Biochemist: The target is a phage tail assembly protein from Campylobacterales, possibly just one domain of it. Where is the site?

Structural biologist: On a mostly helical surface that includes the end of the chain. Every structure and outcome here is a computed prediction, with no assay behind it.

Biochemist: The target sequence is: MARKAKVIKFEEPIIVGGKEIKEVSMRVPKGKDLKAVSHIVDTHERDMTMVSNLCDLNATMNDFDEMDGKELQQLKKELIVFLT

The starting antibody Fv, with heavy (HC) and light (LC) chains each numbered sequentially, is: VH: QVQLQESGPGLVKPSETLSLTCAVSGYSITSDEYLGWIRQPPGKGLEWIGSIIDNEFTYYNPSLKSRVTISVDTSKNQFSLKLSSVTAADTAVYYCAGGERGELGKENWGQGTLVTVSS VL: QSVLTQPPSVSAAPGQKVTISCSGSSSKKNLGLISWYQQLPGTAPKKLIYDASKRPSGIPDRFSGSKSGTSATLGITGLQTGDEADYYCGTVHSSLTHVFGGGTKLEIK

A model of the two together, with the target as the first chain:
């Protein structure tokens, strides 16, 4: 069974860099994706940076800090599914 | 076909380091793995100890984090647990578990090994 | 860290059905990625349900799971004496932290 990117549709748009985003496509993490964040000591920051990279969001940690909890948990859940 | 098997000393003295190895057969630990350790004190419930992703990225139970190290030896197709400064409270059956990450329905567990912490 | 609360025990007769609850400690916190495990006496836990309601291959459909709000439920129908076991819910939260419930002993009478 081949692993595929996951399209995540938001009930309410998320705001990243001042832009509204209604859906994202999260790539399946590869070793290079984990290596790209391996220098980040804080595990929360590491995971959110990986979400940003896998979804091509170019998001800052402030963008995640200001994100509504429901949409943030959608993104976190899908990362957890891919990593566990 | 996939099998995980714990091994290590069944008796550890207080203040020493508990060291266990999980041997994996049926696939190769080379990429995309989610592997972990869980323990169960006799007559009690399950407690997650920690996990390692892709042989490198570790996540630990906050209550144990200062004493836990999980690592992988890909040349031996094994991963290990070290738990330092043990006390009687660390007496438990220790399980290794895991598999390919993203395959949530294909989780494998070892049979468990009892480690007793006693003088 | 989150606490997952399960009843200590439930009982039912062969052929009947039972549900086992798993509740988070806060009504506002997400339960995370919920799984259910069966632990037969003297054996390792076996995953029965993942992602709240999905069954691994080989798990019969008389085992079911659901999630509503901060609570999750394992359902078992057509109870057999071989179902007598301890049942655990477990979750994965943000920062990939895992928590298990205290376990529920199912007795078949």
């Amino acid at each position: 069974m081949a692993r595929k990117a996951k399209v995540i549709k938001f009930e309410e748009p998320i705001i990243v860099g001042g832009k509204e985003i209604k859906e994202v496509s999260m790539r399946v993490p590869k070793g290079k994706d984990l290596k790209a964040v391996s220098h980040i000591v804080d595990t929360h920051e590491r995971d959110m940076t990986m979400v940003s990279n896998l979804c091509d969001l170019n998001a800052t940690m402030n963008d995640f800090d200001e994100m509504d909890g429901k949409e943030l948990q959608q993104l976190k859940k899908e990362l957890i599914v891919f990593l566990t | 076909q996939v099998q995980l098997q714990e091994s290590g000393p069944g008796l550890v003295k207080p203040s020493e380091t508990l060291s266990l190895t999980c041997a994996v057969s049926g696939y190769s630990i080379t990429s995309d793995e989610y592997l972990g350790w869980i323990r169960q004190p006799p007559g009690k419930g399950l407690e997650w100890i920690g996990s390692i992703i892709d042989n490198e990225f570790t996540y630990y139970n906050p209550s144990l984090k200062s004493r836990v190290t999980i690592s992988v030896d890909t040349s031996k197709n094994q991963f290990s647990l070290k738990l330092s400064s043990v006390t009687a409270a660390d007496t438990a059956v220790y399980y290794c578990a895991g598999g390919e990450r993203g395959e949530l329905g294909k989780e494998n567990w070892g049979q468990g090994t009892l480690v007793t912490v006693s003088s | 860290q989150s606490v997952l609360t399960q009843p200590p025990s439930v009982s039912a007769a062969p052929g009947q059905k039972v549900t086992i609850s798993c509740s988070g400690s806060s009504s506002k916190k997400n339960l995370g990625l919920i799984s259910w495990y069966q632990q037969l006496p003297g054996t390792a836990p076996k995953k029965l349900i993942y992602d709240a309601s999905k069954r691994p291959s080989g798990i019969p459909d008389r085992f079911s799971g659901s999630k509503s709000g901060t609570s999750a439920t394992l359902g078992i129908t057509g109870l057999q004496t071989g179902d007598e076991a301890d049942y655990y819910c477990g979750t994965v939260h943000s920062s990939l932290t895992h928590v298990f419930g205290g376990g529920t002993k199912l007795e078949i009478k």

The first round is HC F57Y+E100Y. How does it fare?

Structural biologist: Computed binding goes down. HC Phe57 lies against target Leu34, Ser38 and Arg46, and HC Glu100 forms a salt bridge with target Arg3. Tyrosine cannot supply that charge, but the variant has no reliable placement, so the cause is uncertain.

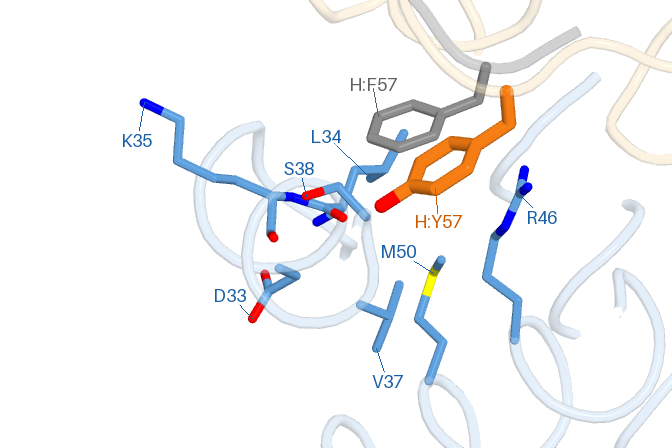
HC F57Y overlaid on the earlier pose near target Leu34, Ser38 and Arg46, with the old side chain gray, the new orange and the target blue. The close-ups each come from a single predicted structure, whose polar contacts are dashed; only those that persist from model to model count as bonds in the text.

Biochemist: And HC Y34R+F57Y with LC S95Y?

Structural biologist: It scores below the start. HC Tyr34 originally rests on target Thr84, while LC Ser95 has no steady partner. The new pose is too uncertain to interpret, and neither round tests F57Y alone.

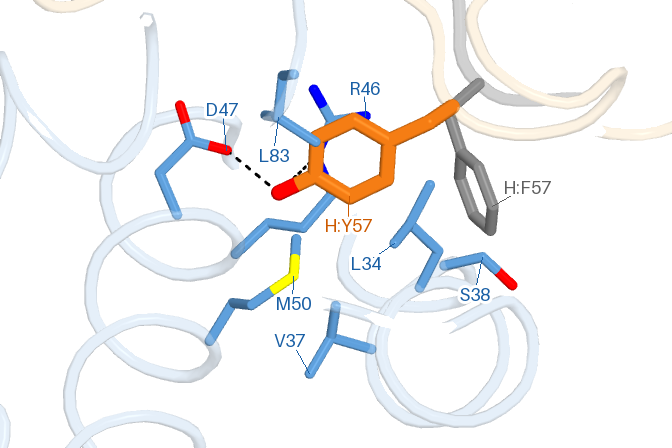
HC F57Y among target Leu34, Arg46, Asp47 and Met50.

Biochemist: What about HC Y34F with LC V92Q+S94T?

Structural biologist: Computed binding goes down sharply. Besides losing the HC Tyr34 hydroxyl, this alters LC Val92, against target Ile80, and LC Ser94, against target Lys76. Polar glutamine may suit Ile80 poorly, though no dependable pose shows it.

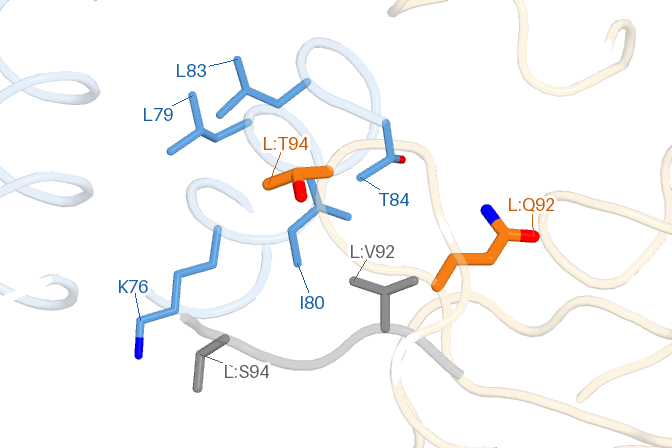
LC V92Q+S94T overlaid on the earlier pose, near target Lys76 and Ile80.

Biochemist: Next is HC R101M with LC S95G.

Structural biologist: That is predicted to be very harmful. HC Arg101 contacts target Pro29 and Leu83, hydrogen-bonds to the Pro29 backbone, and bonds to target Arg3 through its own backbone. Methionine lacks arginine's side-chain donors, a plausible cost, but the pose is unresolved and glycine could also loosen the LC loop.

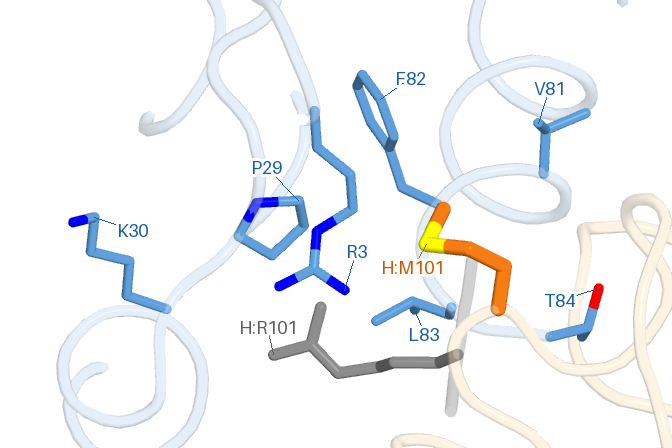
HC R101M overlaid on the earlier pose, beside target Arg3, Pro29 and Leu83.

Biochemist: How does HC L104R with LC N30W do?

Structural biologist: Computed binding goes up substantially, making this the working design. HC Leu104 simply leans on target Thr84; arginine keeps that contact and adds hydrogen bonds to Thr84 and the target Val81 backbone. LC Asn30 only grazes target Gln73, whereas tryptophan's broad ring covers Gln73, Lys77 and Ile80. Either swap could explain the gain, which comes despite LC Asp51 losing its salt bridge to target Lys77 and LC Leu33 leaving Val81.

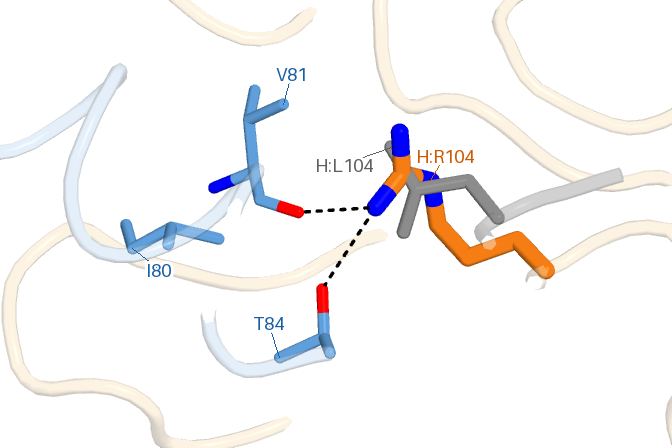
HC L104R beside target Ile80, Val81 and Thr84.

Biochemist: On that background, HC F57M+T58W+R101Y?

Structural biologist: It scores far below the working design. There, HC Phe57 spans target Leu34, Val37, Ser38, Arg46 and Met50, HC Thr58 skims Arg46, and HC Arg101 holds Pro29. Two well-connected side chains change together, and without a trustworthy pose I cannot separate their effects.

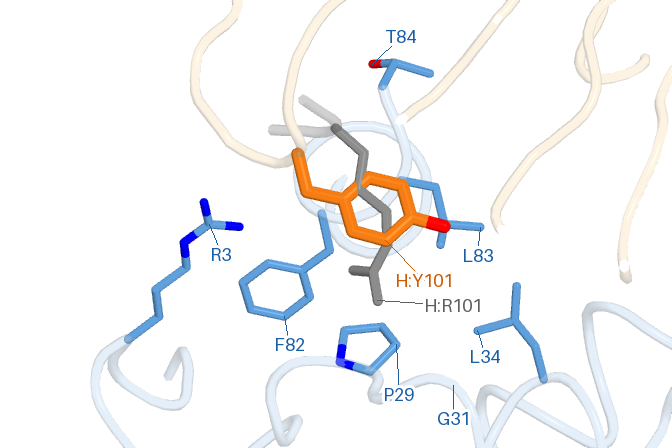
HC R101Y overlaid on the earlier pose, near target Pro29 and Leu83.

Biochemist: What happens with HC G102E and LC H93Q?

Structural biologist: Computed binding goes down steeply. HC Gly102 makes a backbone-to-backbone hydrogen bond with target Thr84, while LC His93 just brushes Ile80. Such a close approach may leave little room for a side chain, although the variant's placement is too doubtful to confirm that.

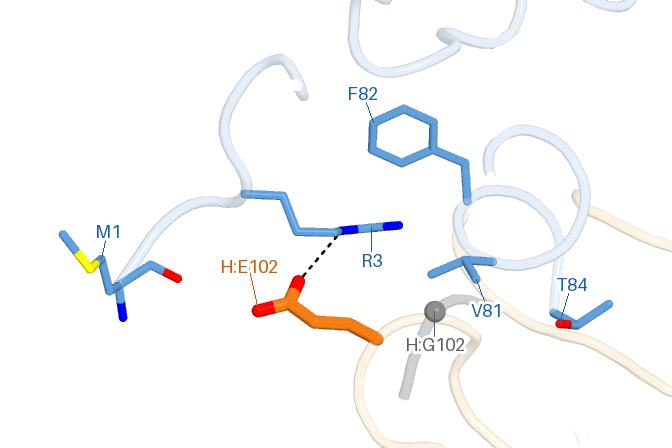
HC G102E near target Arg3, Phe82 and Thr84.

Biochemist: And HC E56L with LC S94L?

Structural biologist: The pair is predicted to be helpful and becomes the working design. HC Glu56 hardly reaches target Lys35 and Ser38, but leucine settles against Leu34 and Lys35. LC Leu94 keeps serine's contact with target Lys76 and adds Gln73. Both plausibly bury more nonpolar surface, including the lysines' hydrocarbon stems.

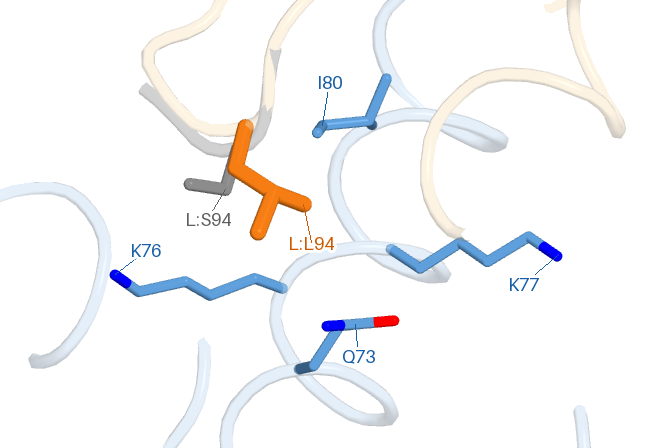
LC S94L alongside target Gln73, Lys76, Lys77 and Ile80.

Biochemist: Then HC S31G+E107F?

Structural biologist: Computed binding is about level, so neither is kept. HC position 31 has no steady contact either way. HC Phe107 reaches target Thr84, which glutamate does not, but an extra contact need not bring a gain.

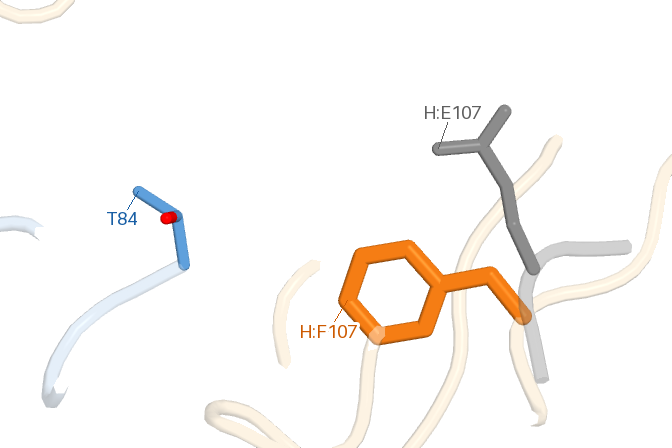
HC E107F and target Thr84.

Biochemist: What of HC D32Y+R101L+G102L?

Structural biologist: It scores far below the working design, and its pose is unclear. HC Asp32 is only marginally near target Pro29 and Gly31. I suspect the other swaps, since leucine cannot reproduce HC Arg101's bond to Pro29 and could crowd the approach of HC position 102 to Thr84.

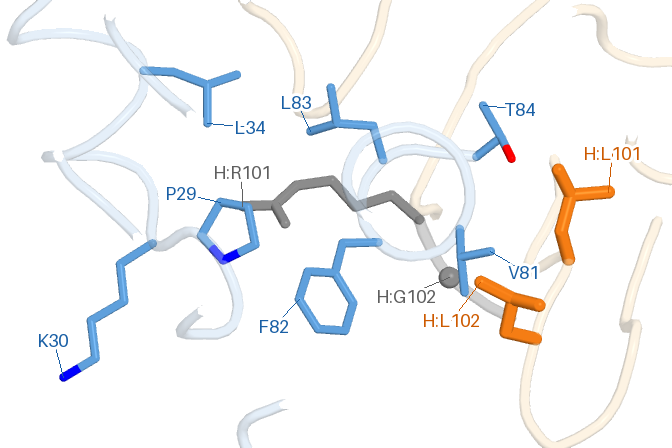
HC R101L+G102L overlaid on the earlier pose, near target Pro29, Leu83 and Thr84.

Biochemist: How about HC G102P+R104K?

Structural biologist: Those swaps are predicted to be very harmful. Proline has no backbone NH, and HC position 102 loses its bond to target Thr84. HC Lys104 still bonds to the target Val81 backbone and touches Thr84, but drops arginine's hydrogen bonds to Thr84. HC Arg101 also releases Pro29 and HC Glu100 releases Arg3, suggesting the whole loop is disturbed.

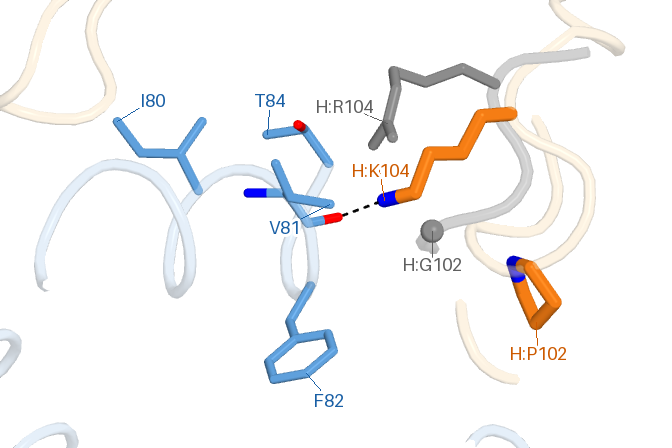
HC G102P+R104K beside target Val81, Phe82 and Thr84.

Biochemist: And HC Y34L+R104W?

Structural biologist: Computed binding goes down. HC Leu34 touches target Thr84 as tyrosine does. HC Trp104 covers Val81 and Thr84 and bonds to the Thr84 backbone, but lacks arginine's other hydrogen bonds. The salt bridge to target Arg3 goes too. The bulky ring may fit awkwardly, though either swap could be responsible.

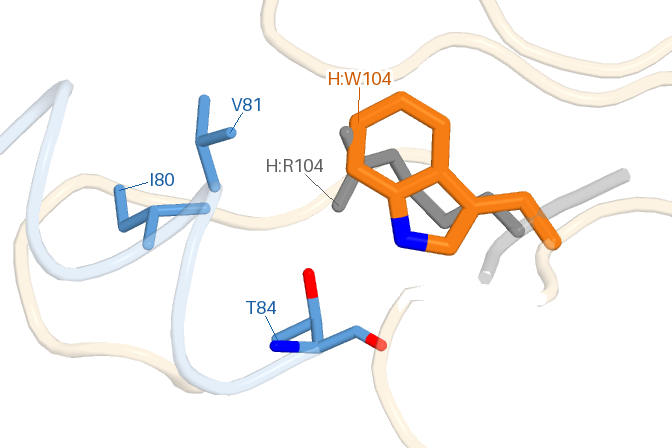
HC R104W next to target Ile80, Val81 and Thr84.

Biochemist: What does HC L56E with LC K29M+L94S give?

Structural biologist: It is predicted to be harmless, without a gain, so the working design stays. The leucine contacts give way to hydrogen bonds, from HC Glu56 to target Ser38 and from the LC Ser94 backbone to Lys76. LC Met29 loses lysine's faint touch on Gln73. Since this undoes both earlier leucine swaps, their advantage looks less certain.

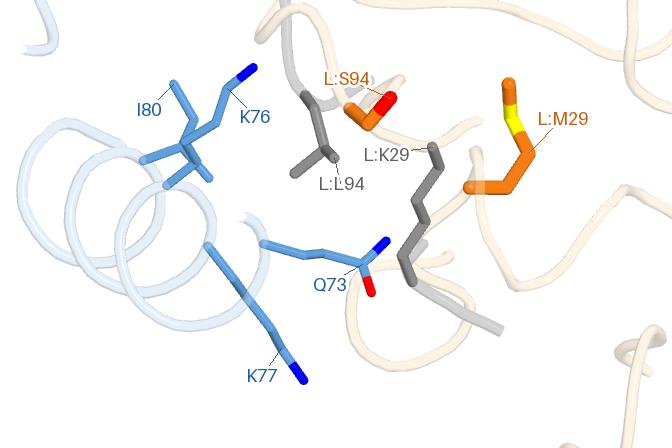
LC K29M+L94S near target Gln73, Lys76 and Lys77.

Biochemist: Next, HC Y34S+R104L.

Structural biologist: It scores about even and is not adopted. Both new side chains touch target Thr84, but arginine's hydrogen bonds disappear, while LC Trp30 picks up contacts with Lys77 and Ile80. So HC Arg104 seems dispensable here, hinting that Trp30 contributed much of their joint gain. Lost hydrogen bonds alone probably don't explain the previous drops involving position 104.

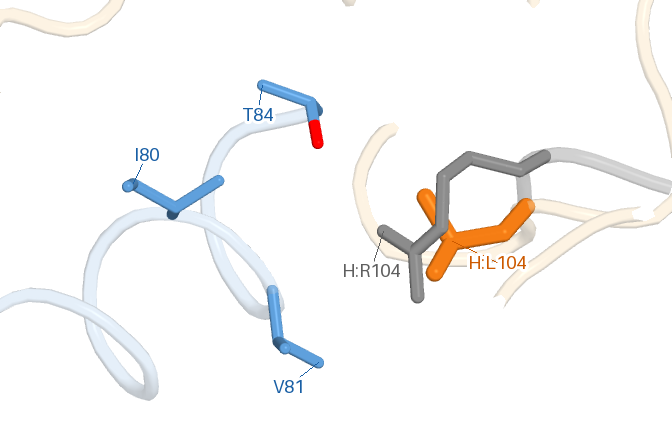
HC R104L by target Ile80, Val81 and Thr84.

Biochemist: And HC Y34H+I53L with LC L96F?

Structural biologist: Computed binding holds roughly steady, and nothing carries forward. LC Phe96 extends leucine's contact with target Ile80 to Leu79, Leu83 and Thr84. HC Leu53 keeps Leu83 but loses isoleucine's contact with target Leu34, and HC His34 stays on Thr84. Gains and losses may cancel.

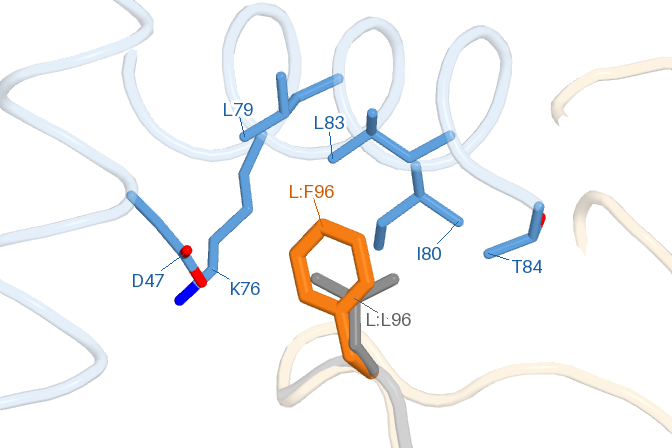
LC L96F among target Leu79, Ile80, Leu83 and Thr84.

Biochemist: What about HC I53M+F57E?

Structural biologist: Computed binding goes down a long way. HC Glu57 gains a salt bridge with target Arg46 but abandons phenylalanine's contacts with Leu34, Val37, Ser38 and Met50. HC Met53 keeps only Leu83, and the HC contacts with target Arg3 and Pro29 vanish. A charge pair apparently cannot repay uncovering this hydrophobic patch.

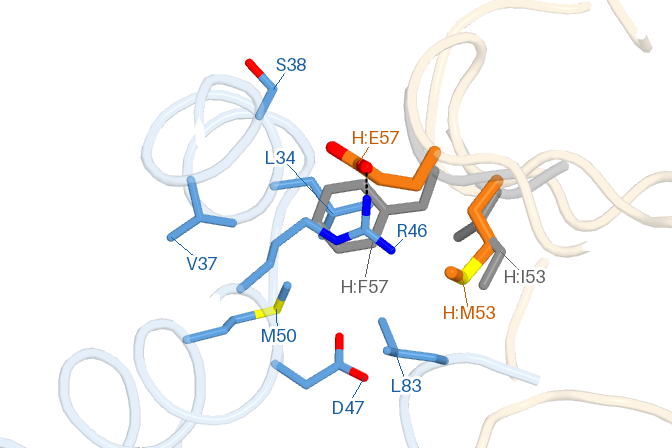
HC I53M+F57E facing target Leu34, Arg46, Met50 and Leu83.

Biochemist: How does LC K29I+L33M+V92I compare?

Structural biologist: It scores on a par with the working design, which stays. LC Ile92 adds target Thr84 to valine's Ile80 contact, and LC Trp30 touches more of that helix. However, LC Met33 trades leucine's contact with Val81 for glancing ones, and LC Ile29 has no steady partner. These nonpolar substitutions appear tolerated.

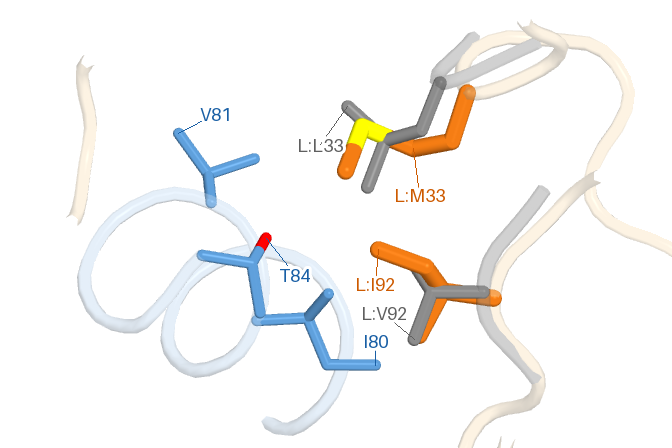
LC L33M+V92I beside target Ile80, Val81 and Thr84.

Biochemist: And HC F57Y+Y59N with LC K28Y?

Structural biologist: It scores above the working design and replaces it. HC Tyr57 keeps a ring against target Leu34, Arg46 and Met50, exchanges Val37 and Ser38 for Leu83, and hydrogen-bonds to Arg46 and Asp47. HC Tyr59 previously bonded to both; the smaller Asn59 retains Arg46, to which the HC Thr58 backbone now bonds too. LC position 28 has no steady contact either way. F57Y appeared in two losing rounds, so perhaps it needs the room Asn59 leaves, but no variant isolates that.

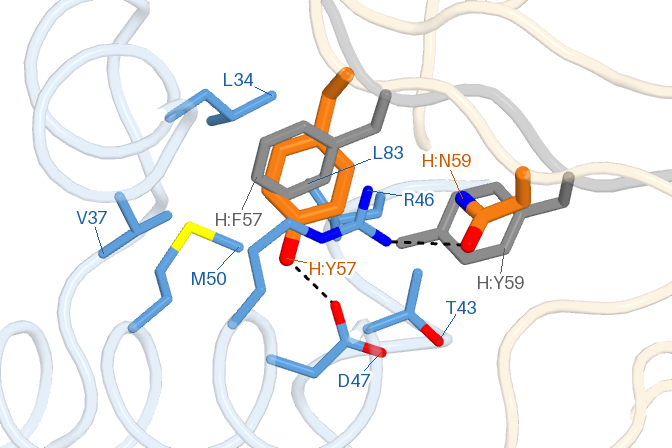
HC F57Y+Y59N around target Leu34, Arg46, Asp47 and Met50.

Biochemist: Which design is best overall?

Structural biologist: That one, carrying HC E56L+F57Y+Y59N+L104R and LC K28Y+N30W+S94L. It scores far above the start, with a confidently predicted interface.

Its sequence is: VH: QVQLQESGPGLVKPSETLSLTCAVSGYSITSDEYLGWIRQPPGKGLEWIGSIIDNLYTNYNPSLKSRVTISVDTSKNQFSLKLSSVTAADTAVYYCAGGERGERGKENWGQGTLVTVSS VL: QSVLTQPPSVSAAPGQKVTISCSGSSSYKWLGLISWYQQLPGTAPKKLIYDASKRPSGIPDRFSGSKSGTSATLGITGLQTGDEADYYCGTVHLSLTHVFGGGTKLEIK

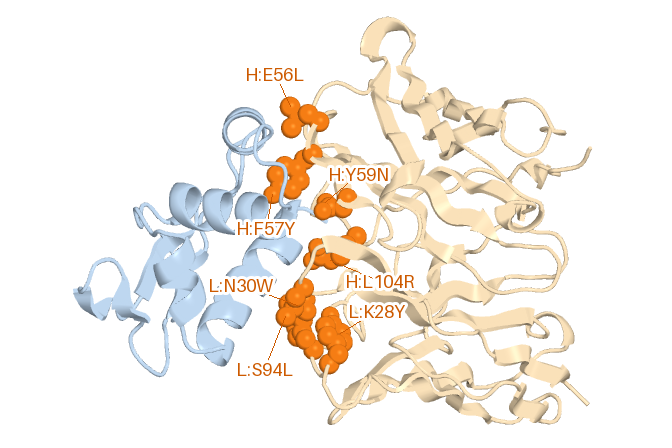
The final complex, with the target pale blue, the binder pale orange and side chains differing from the start as orange spheres.

Biochemist: So what does this target want from a binder?

Structural biologist: The predictions favor covering two hydrophobic patches, with hydrogen bonds at their edges. Around target Leu34, Met50 and Leu83, they favor nonpolar HC Ile53 and an aromatic at HC 57, with Tyr57 bonding to target Arg46 and Asp47, and Asn59 to Arg46. Along the target helix from Gln73 to Ile80, they favor a large ring at LC 30 and nonpolar side chains at LC 92 and 96. Leucines at HC 56 and LC 94 fit, though their benefit is less secure.

Keep HC Arg101 against target Pro29 and HC Gly102 against Thr84, since every variant changing either falls sharply in computed binding, albeit always alongside other swaps. HC 104 accommodates arginine, or leucine when paired with HC Ser34, while the lysine and tryptophan variants fare worse. Avoid crowding that loop, and avoid trading the ring at HC 57 for a salt bridge.